A nanobody against an alphaproteobacterial flavoprotein oxidoreductase

The site on this flavoprotein oxidoreductase from Alphaproteobacteria posed a problem of mixed chemistry. Acidic side chains lay near an arginine, beside exposed backbone and a few nonpolar surfaces, so a binder had to reconcile opposite charges while fitting closely enough to form hydrogen bonds. Every structure here was predicted, and every verdict on binding was computed from those models rather than measured.

Target sequence: MMAAAVKVVTTSGPAGRAGLTVTAACSVCQDPPRLLVCVNGTASAHPFLLQNARLTLNILATDQQEIAMAFAGKVTQEKRFDIGEWTEDECGQPSLRGACAHFTCSVHETMQSGTHTIFICNVHVASGDKDKLPLIYFDRNMMPLAKVA

Starting nanobody: QVQLQESGGGLEQAGDSLRLSCAASGLTFSKYAFGWFRQAPGKEREFVAYISWGGINAYYTNSVKGRFTISRDNAKNTVYLQMNSLKPEDTAVYYCARARRGSSVLSAEGYDYWGQGTQVTVSS

Here is the predicted structure of the unmutated complex.
Amino acid sequence: MMAAAVKVVTTSGPAGRAGLTVTAACSVCQDPPRLLVCVNGTASAHPFLLQNARLTLNILATDQQEIAMAFAGKVTQEKRFDIGEWTEDECGQPSLRGACAHFTCSVHETMQSGTHTIFICNVHVASGDKDKLPLIYFDRNMMPLAKVA
Amino acid sequence: QVQLQESGGGLEQAGDSLRLSCAASGLTFSKYAFGWFRQAPGKEREFVAYISWGGINAYYTNSVKGRFTISRDNAKNTVYLQMNSLKPEDTAVYYCARARRGSSVLSAEGYDYWGQGTQVTVSS
């Protein structure tokens, strides 16, 4: 069992707007600043990510479980952005208000691995809110961080 | 009901400028992206320009790049098309349209509501 921050990958461009909940994302290197995201090839957002080749990684806060579930498949792709408050960031990508952090990226390259595509991305803008605690996925559950008093 | 109403069309000479407006009602304007299309006599409706819901992204068909500018004013629920350096080949009925969510924005199939159109005629 591995704990992971819950994230929503969002994209906008000529193919349209889409997004999906992921847990499989991590930093790659700092120079140049890169991260990766693993996306199932059958996910509804996959062709949008591939065609637009730009994305924002939104790190969800503890109070954003409803958004995580919507983007994990509870609602259809066209209705996902009705849940939560979304703005366009400076690169024209959907950015979630109230998230812990945002990484606005362009796709550098992709790799196919089994059922998944690994999107290796250049990070252009990173922002965070140190007052926010992340939503955690652990043991098939979404949970806030909690401390033992 | 969603309604889109174009205005500002007319007769111009080549090299002139014209600004089209598209007033939108019956929707939460700031949540939607919009496009302009045009249809010349005897031809298919073609994509002209697109603007995203936040106004950050705009795309243009190649024949109008550098001459036309799409913009939006969310306070007035209005989309604009500024057409500079008009050419006779810009003669068409111009349509405003609301983009579907989750569809390509560069073709008519990506749009679910349309205005009635406004005629632009450019003489040489």

Numbering runs sequentially along each chain, without an antibody scheme. The nanobody engaged the site through CDR2 and CDR3. Each mutant was built from and compared with the reference, the best design up to that point, initially the starting sequence.

1. The first replacement was Gly102 to Pro in CDR3, where glycine only grazed the target's Arg17 and Phe48. It was computed to be unfavorable. No reliable binding pose emerged, perhaps because the loop needed glycine's small size or backbone freedom.

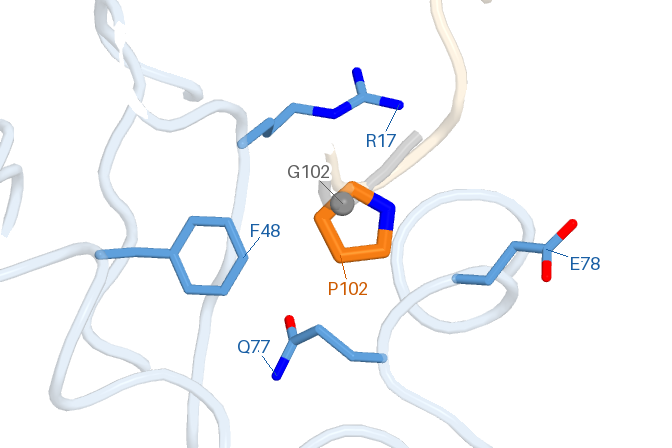
Gly102 to Pro near target Arg17 and Phe48, with the old side chain gray, the new one orange and target residues blue. Throughout, dashed lines are the polar contacts of just the one model drawn; the text counts only contacts that most of the models share.

2. Gly102 to Pro was next paired with Ser104 to Arg. This CDR3 serine hydrogen-bonded to the backbone of target Pro14, and its own backbone bonded to that of Ala15. The modelled interface deteriorated. The complex could not be placed with confidence, and since proline alone had done the same, arginine's effect remained unknown.

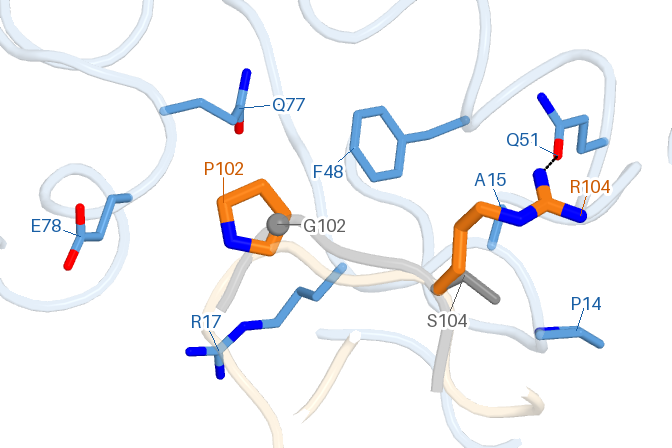
Gly102 to Pro and Ser104 to Arg, with target Pro14, Ala15, Arg17 and Phe48.

3. Leu106, a CDR3 residue resting against target Pro14, was changed to Asp. The result was computed to be strongly unfavorable, with no dependable pose. A carboxylate was probably a poor partner for the nonpolar proline ring, which offered nothing to compensate for lost water.

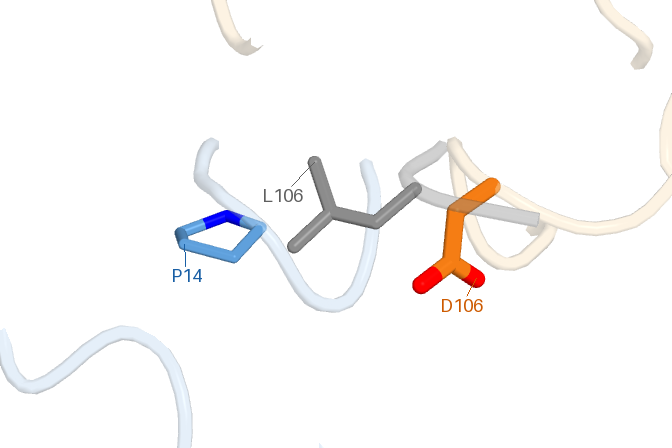
Leu106 to Asp, with target Pro14.

4. This mutant combined Ile56 to Val in CDR2 with Gly102 to Pro. Ile56 lay against target Glu88 and Gly92 and hydrogen-bonded to Glu88 through its backbone, while Gly102 made little contact. Together they were computed to be unfavorable. Valine kept the packing but lost the bond, and proline met target Phe48, Gln77 and Glu78. The binder's Ser104 also lost its bond to target Pro14, so the added packing may have come at the expense of backbone alignment.

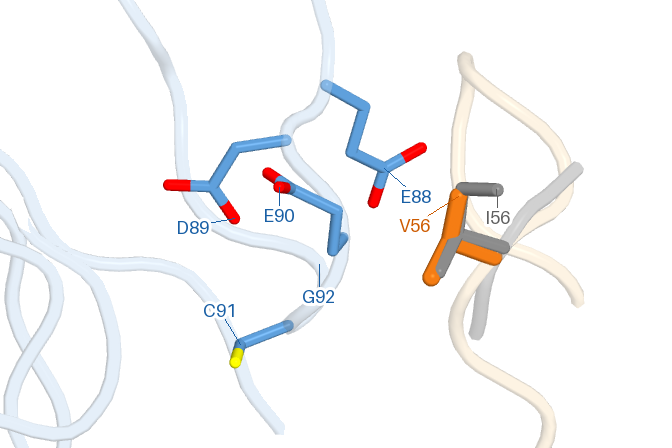
Ile56 to Val, with target Glu88 through Gly92.

5. Ile56 to Pro altered that same contact with target Glu88 and Gly92, this time alone. The modelled interface deteriorated sharply, leaving no trustworthy pose. Proline lacks an amide hydrogen, so it probably could not maintain the backbone bond to Glu88, and it may also have distorted the turn.

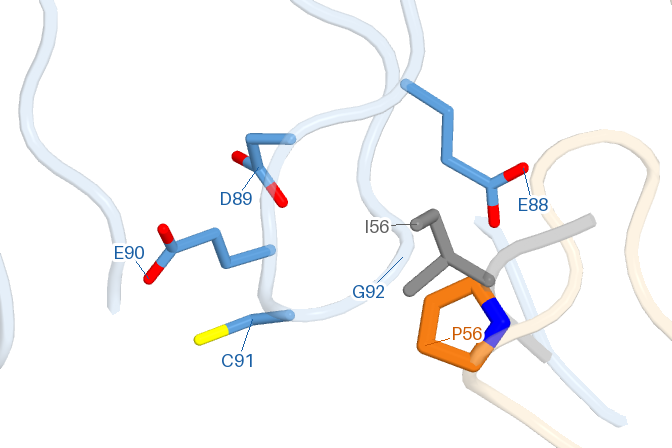
Ile56 to Pro, with target Glu88 through Gly92.

6. Arg101 to Glu reversed a charge in CDR3. The arginine had packed against target Glu78 and formed a salt bridge with Asp82, but sat close to the positive Arg17. The modelled interface improved greatly, and this mutant became the reference. Glu101 bridged to Arg17 and still touched Glu78, while the binder's Trp53 gained contacts with target Ser12 and Gln93 and a bond to the Trp86 backbone. Turning repulsion into attraction apparently outweighed the lost bridge.

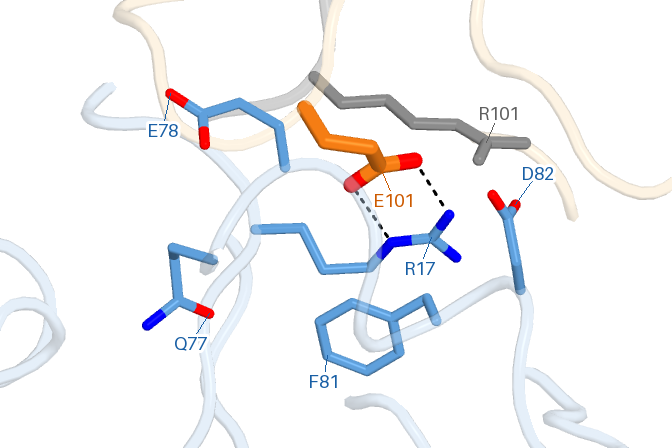
Arg101 to Glu, with target Arg17, Glu78 and Asp82.

7. Ser52 to His replaced a small CDR2 residue that hydrogen-bonded to target Glu88. This was computed to be highly unfavorable, and the pose became uncertain. Histidine can donate a hydrogen bond, but its ring was probably too large for the place where CDR2 wrapped around Glu88.

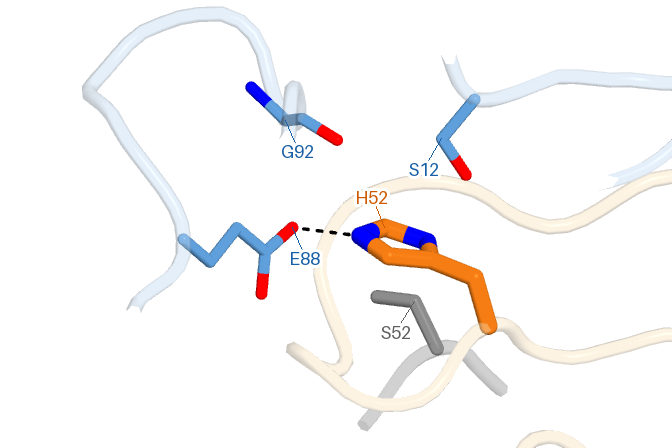
Ser52 to His, with target Ser12, Glu88 and Gly92.

8. Two CDR2 replacements came together, Gly54 to Asp and Tyr59 to Trp. The glycine backbone bonded to target Glu88, and the tyrosine covered Gly13 and Pro14. The modelled interface deteriorated severely, with no credible placement. Repulsion from Glu88 or the bulk of tryptophan could have been responsible, but neither was tested alone.

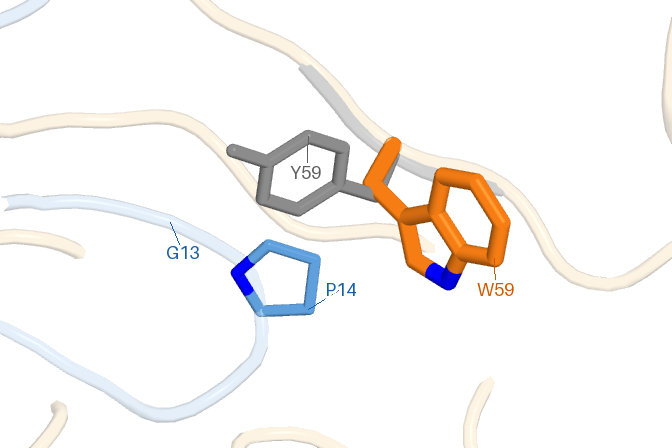
Tyr59 to Trp, overlaid on the earlier design's pose, with target Gly13 and Pro14.

9. Ser52 to Asp and Tyr59 to Asp changed the hydroxyl bonded to target Glu88 and the ring lying over Gly13 and Pro14. The pair was computed to be very unfavorable and yielded no reliable pose. One acid presumably faced another, while the second replaced an aromatic contact, though their shares could not be separated.

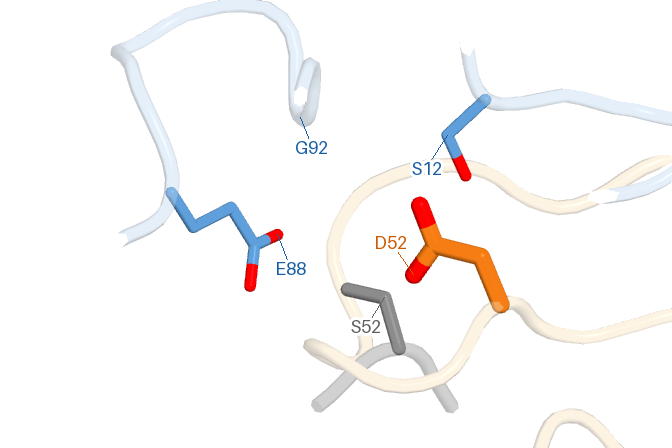
Ser52 to Asp, with target Ser12, Glu88 and Gly92.

10. Trp53 to Tyr in CDR2 accompanied Glu101 to Ile. Tryptophan touched target Ser12, Arg17, Thr87, Glu88, Gln93 and Pro94 and bonded to the Trp86 backbone, while glutamate bridged to Arg17. The modelled interface deteriorated markedly. Tyrosine reached only Arg17, Thr87 and Glu88, bonding to the Thr87 backbone instead. Isoleucine touched Arg17, Glu78 and Phe81 but offered no charge. Either the smaller ring or the missing salt bridge could have explained the decline.

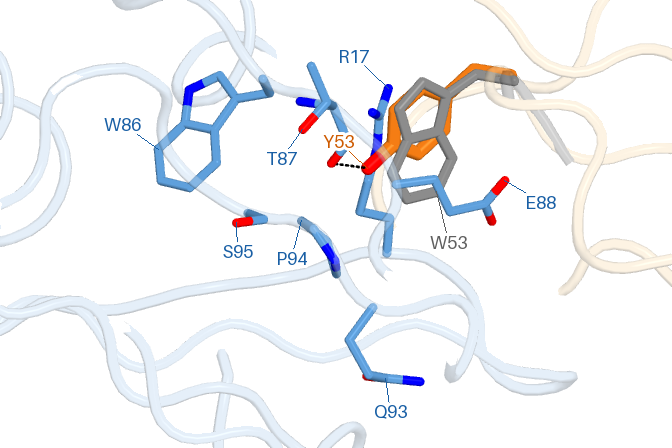
Trp53 to Tyr, with target Arg17, Trp86, Thr87, Glu88 and Pro94.

11. Ile56 to Glu put a charge where isoleucine had packed against target Glu88 and Gly92. It was computed to be unfavorable. The backbone bond and packing with Glu88 survived, but the Gly92 contact vanished. The binder's Asn57 gained a bond to target Arg54, while Trp53 lost its bond to target Trp86. An extra acid probably suited this acidic stretch poorly.

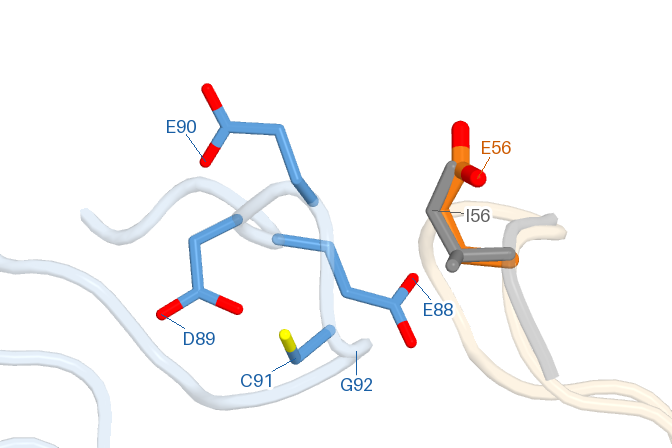
Ile56 to Glu, with target Glu88 through Gly92.

12. Gly102 to Leu enlarged a residue that, in this reference, made a backbone-to-backbone hydrogen bond with target Arg17. The modelled interface deteriorated substantially. Leucine packed against target Phe48, Gln77 and Glu78, but the Arg17 bond disappeared, as did that between binder Trp53 and target Trp86. The added bulk seemed to displace the loop.

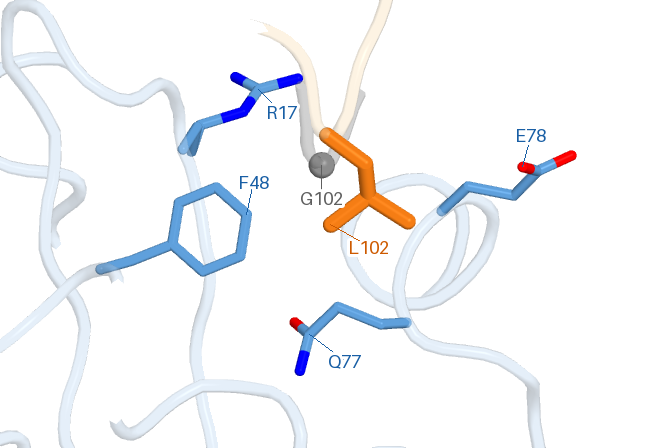
Gly102 to Leu, with target Arg17, Phe48, Gln77 and Glu78.

13. Asn57 to Gln in CDR2 was combined with Ser104 to Gly. Asparagine bonded to target Glu88 and the Gly92 backbone, and serine to the Pro14 and Ala15 backbones. The combination was computed to be favorable and became the reference. Glutamine kept bonds to Glu88 and Gly92 and reached both the side chain and backbone of Ser12, while glycine retained only the Ala15 bond. The binder's Trp53 lost its contacts with target Trp86 and Gln93, and Gly102 its bond to Arg17. Glutamine's reach may have helped, but neither replacement was isolated.

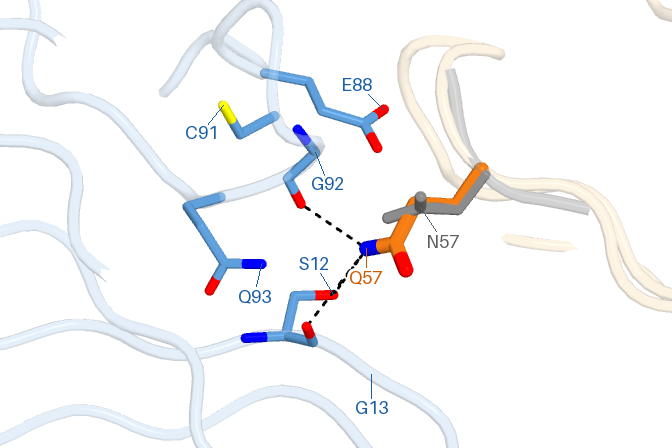
Asn57 to Gln, with target Ser12, Glu88 and Gly92.

14. Glu101 to Ala shortened the side chain that bridged to target Arg17 and touched Glu78. The modelled interface deteriorated. Alanine still touched Glu78, and the binder's Gly102 regained its bond to Arg17, but the salt bridge was gone. This suggested that the negative charge contributed something beyond merely removing the original arginine.

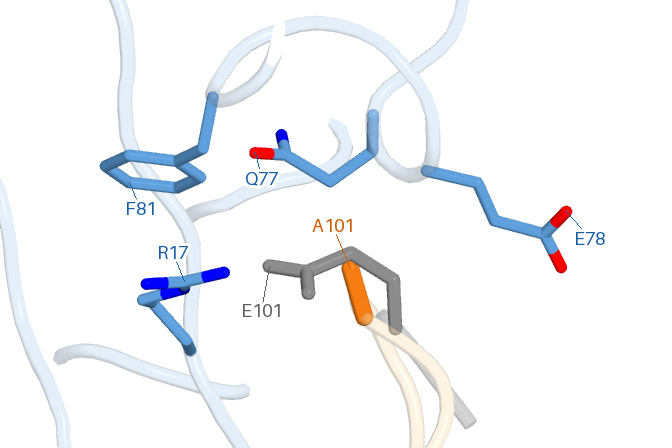
Glu101 to Ala, with target Arg17, Glu78 and Phe81.

15. Gly102 to Pro was tried on the current reference, where glycine again only brushed target Arg17 and Phe48. It was computed to be strongly unfavorable, with no convincing pose. As before, the sparse contacts did not explain the effect, which pointed toward loop shape.

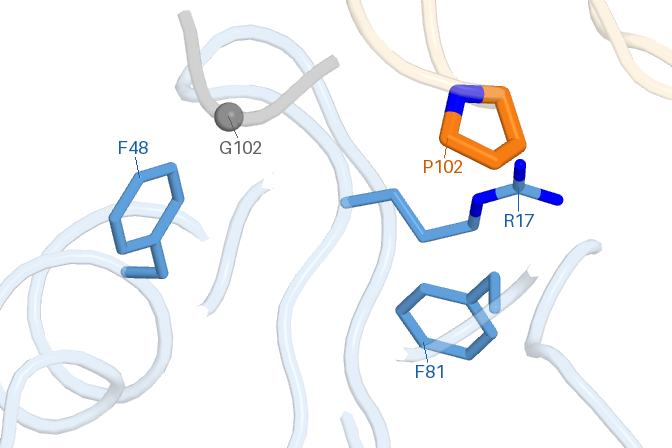
Gly102 to Pro, overlaid on the earlier design's pose, with target Arg17, Phe48 and Phe81.

16. Glu101 to Asp removed one methylene from the residue pairing with target Arg17 and touching Glu78. The modelled interface improved, giving a new reference. Aspartate kept the bridge and packed against Arg17, Glu78 and Phe81. In CDR1, Lys31 and Tyr32 gained bonds to target Asp82, at its backbone and side chain respectively. The binder's Trp53 recovered its bond to target Trp86, although Gln57 lost its bonds to Ser12. The shorter acid may have let the nanobody settle closer.

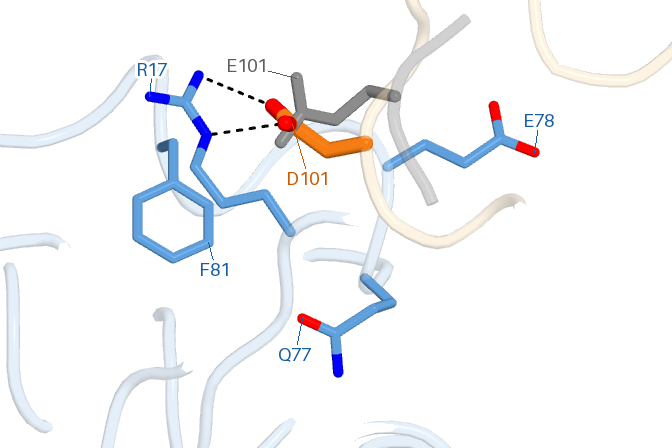
Glu101 to Asp, with target Arg17, Glu78 and Phe81.

17. Gln57 to Asn and Asp101 to Arg restored two starting residues. Glutamine had been resting against target Gly92, and aspartate bridging to Arg17. The mutant was computed to be strongly unfavorable. Asparagine bonded to the Gly92 backbone, and arginine bridged to Asp82 but again approached Arg17. The CDR1 bonds to target Arg17 and Asp82 were lost. Renewed repulsion was the likely cause, given mutant 6, though asparagine could have contributed.

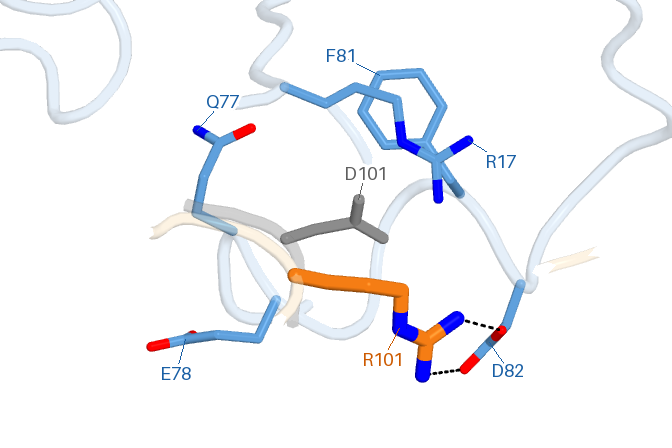
Asp101 to Arg, with target Arg17, Glu78, Phe81 and Asp82.

The best design was mutant 16, carrying Asn57 to Gln, Arg101 to Asp and Ser104 to Gly. Its interface was confidently predicted and computed to be far more favorable than the starting one.

Final sequence: QVQLQESGGGLEQAGDSLRLSCAASGLTFSKYAFGWFRQAPGKEREFVAYISWGGIQAYYTNSVKGRFTISRDNAKNTVYLQMNSLKPEDTAVYYCARARDGSGVLSAEGYDYWGQGTQVTVSS

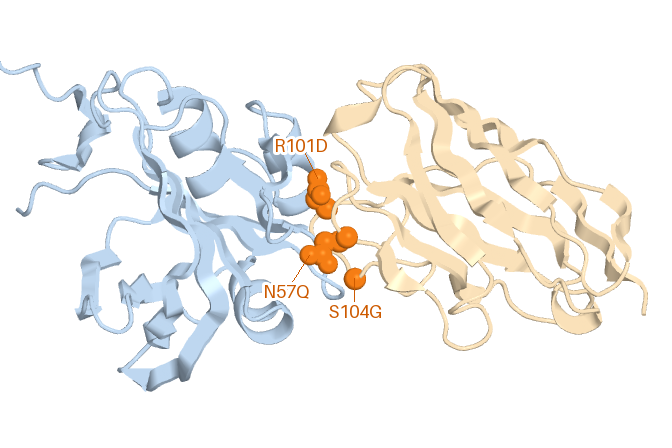
The final complex, with the target pale blue, the binder pale orange and side chains differing from the start as orange spheres.

The predictions favored an acid at binder position 101 facing target Arg17, with aspartate ahead of glutamate. The neighboring target acids were served by other binder residues, Glu78 by Arg100 and Asp82 by Lys31 and Tyr32. Around target Glu88, the models favored a small hydroxyl at 52 and backbone hydrogen bonds from Gly54, Gly55 and Ile56, with Trp53 providing broad aromatic contact. The binder's Tyr59, Val105 and Leu106 supplied nonpolar surfaces for target Pro14. Gln57 and Gly104 were supported only as a pair.

The models argued against positive charge at binder position 101, proline or bulk at 102, proline at 56, a large ring at 52, and acids facing target Glu88 or Pro14. Overall, they favored a binder that matched each local charge and left its loops room to bond closely through their backbones.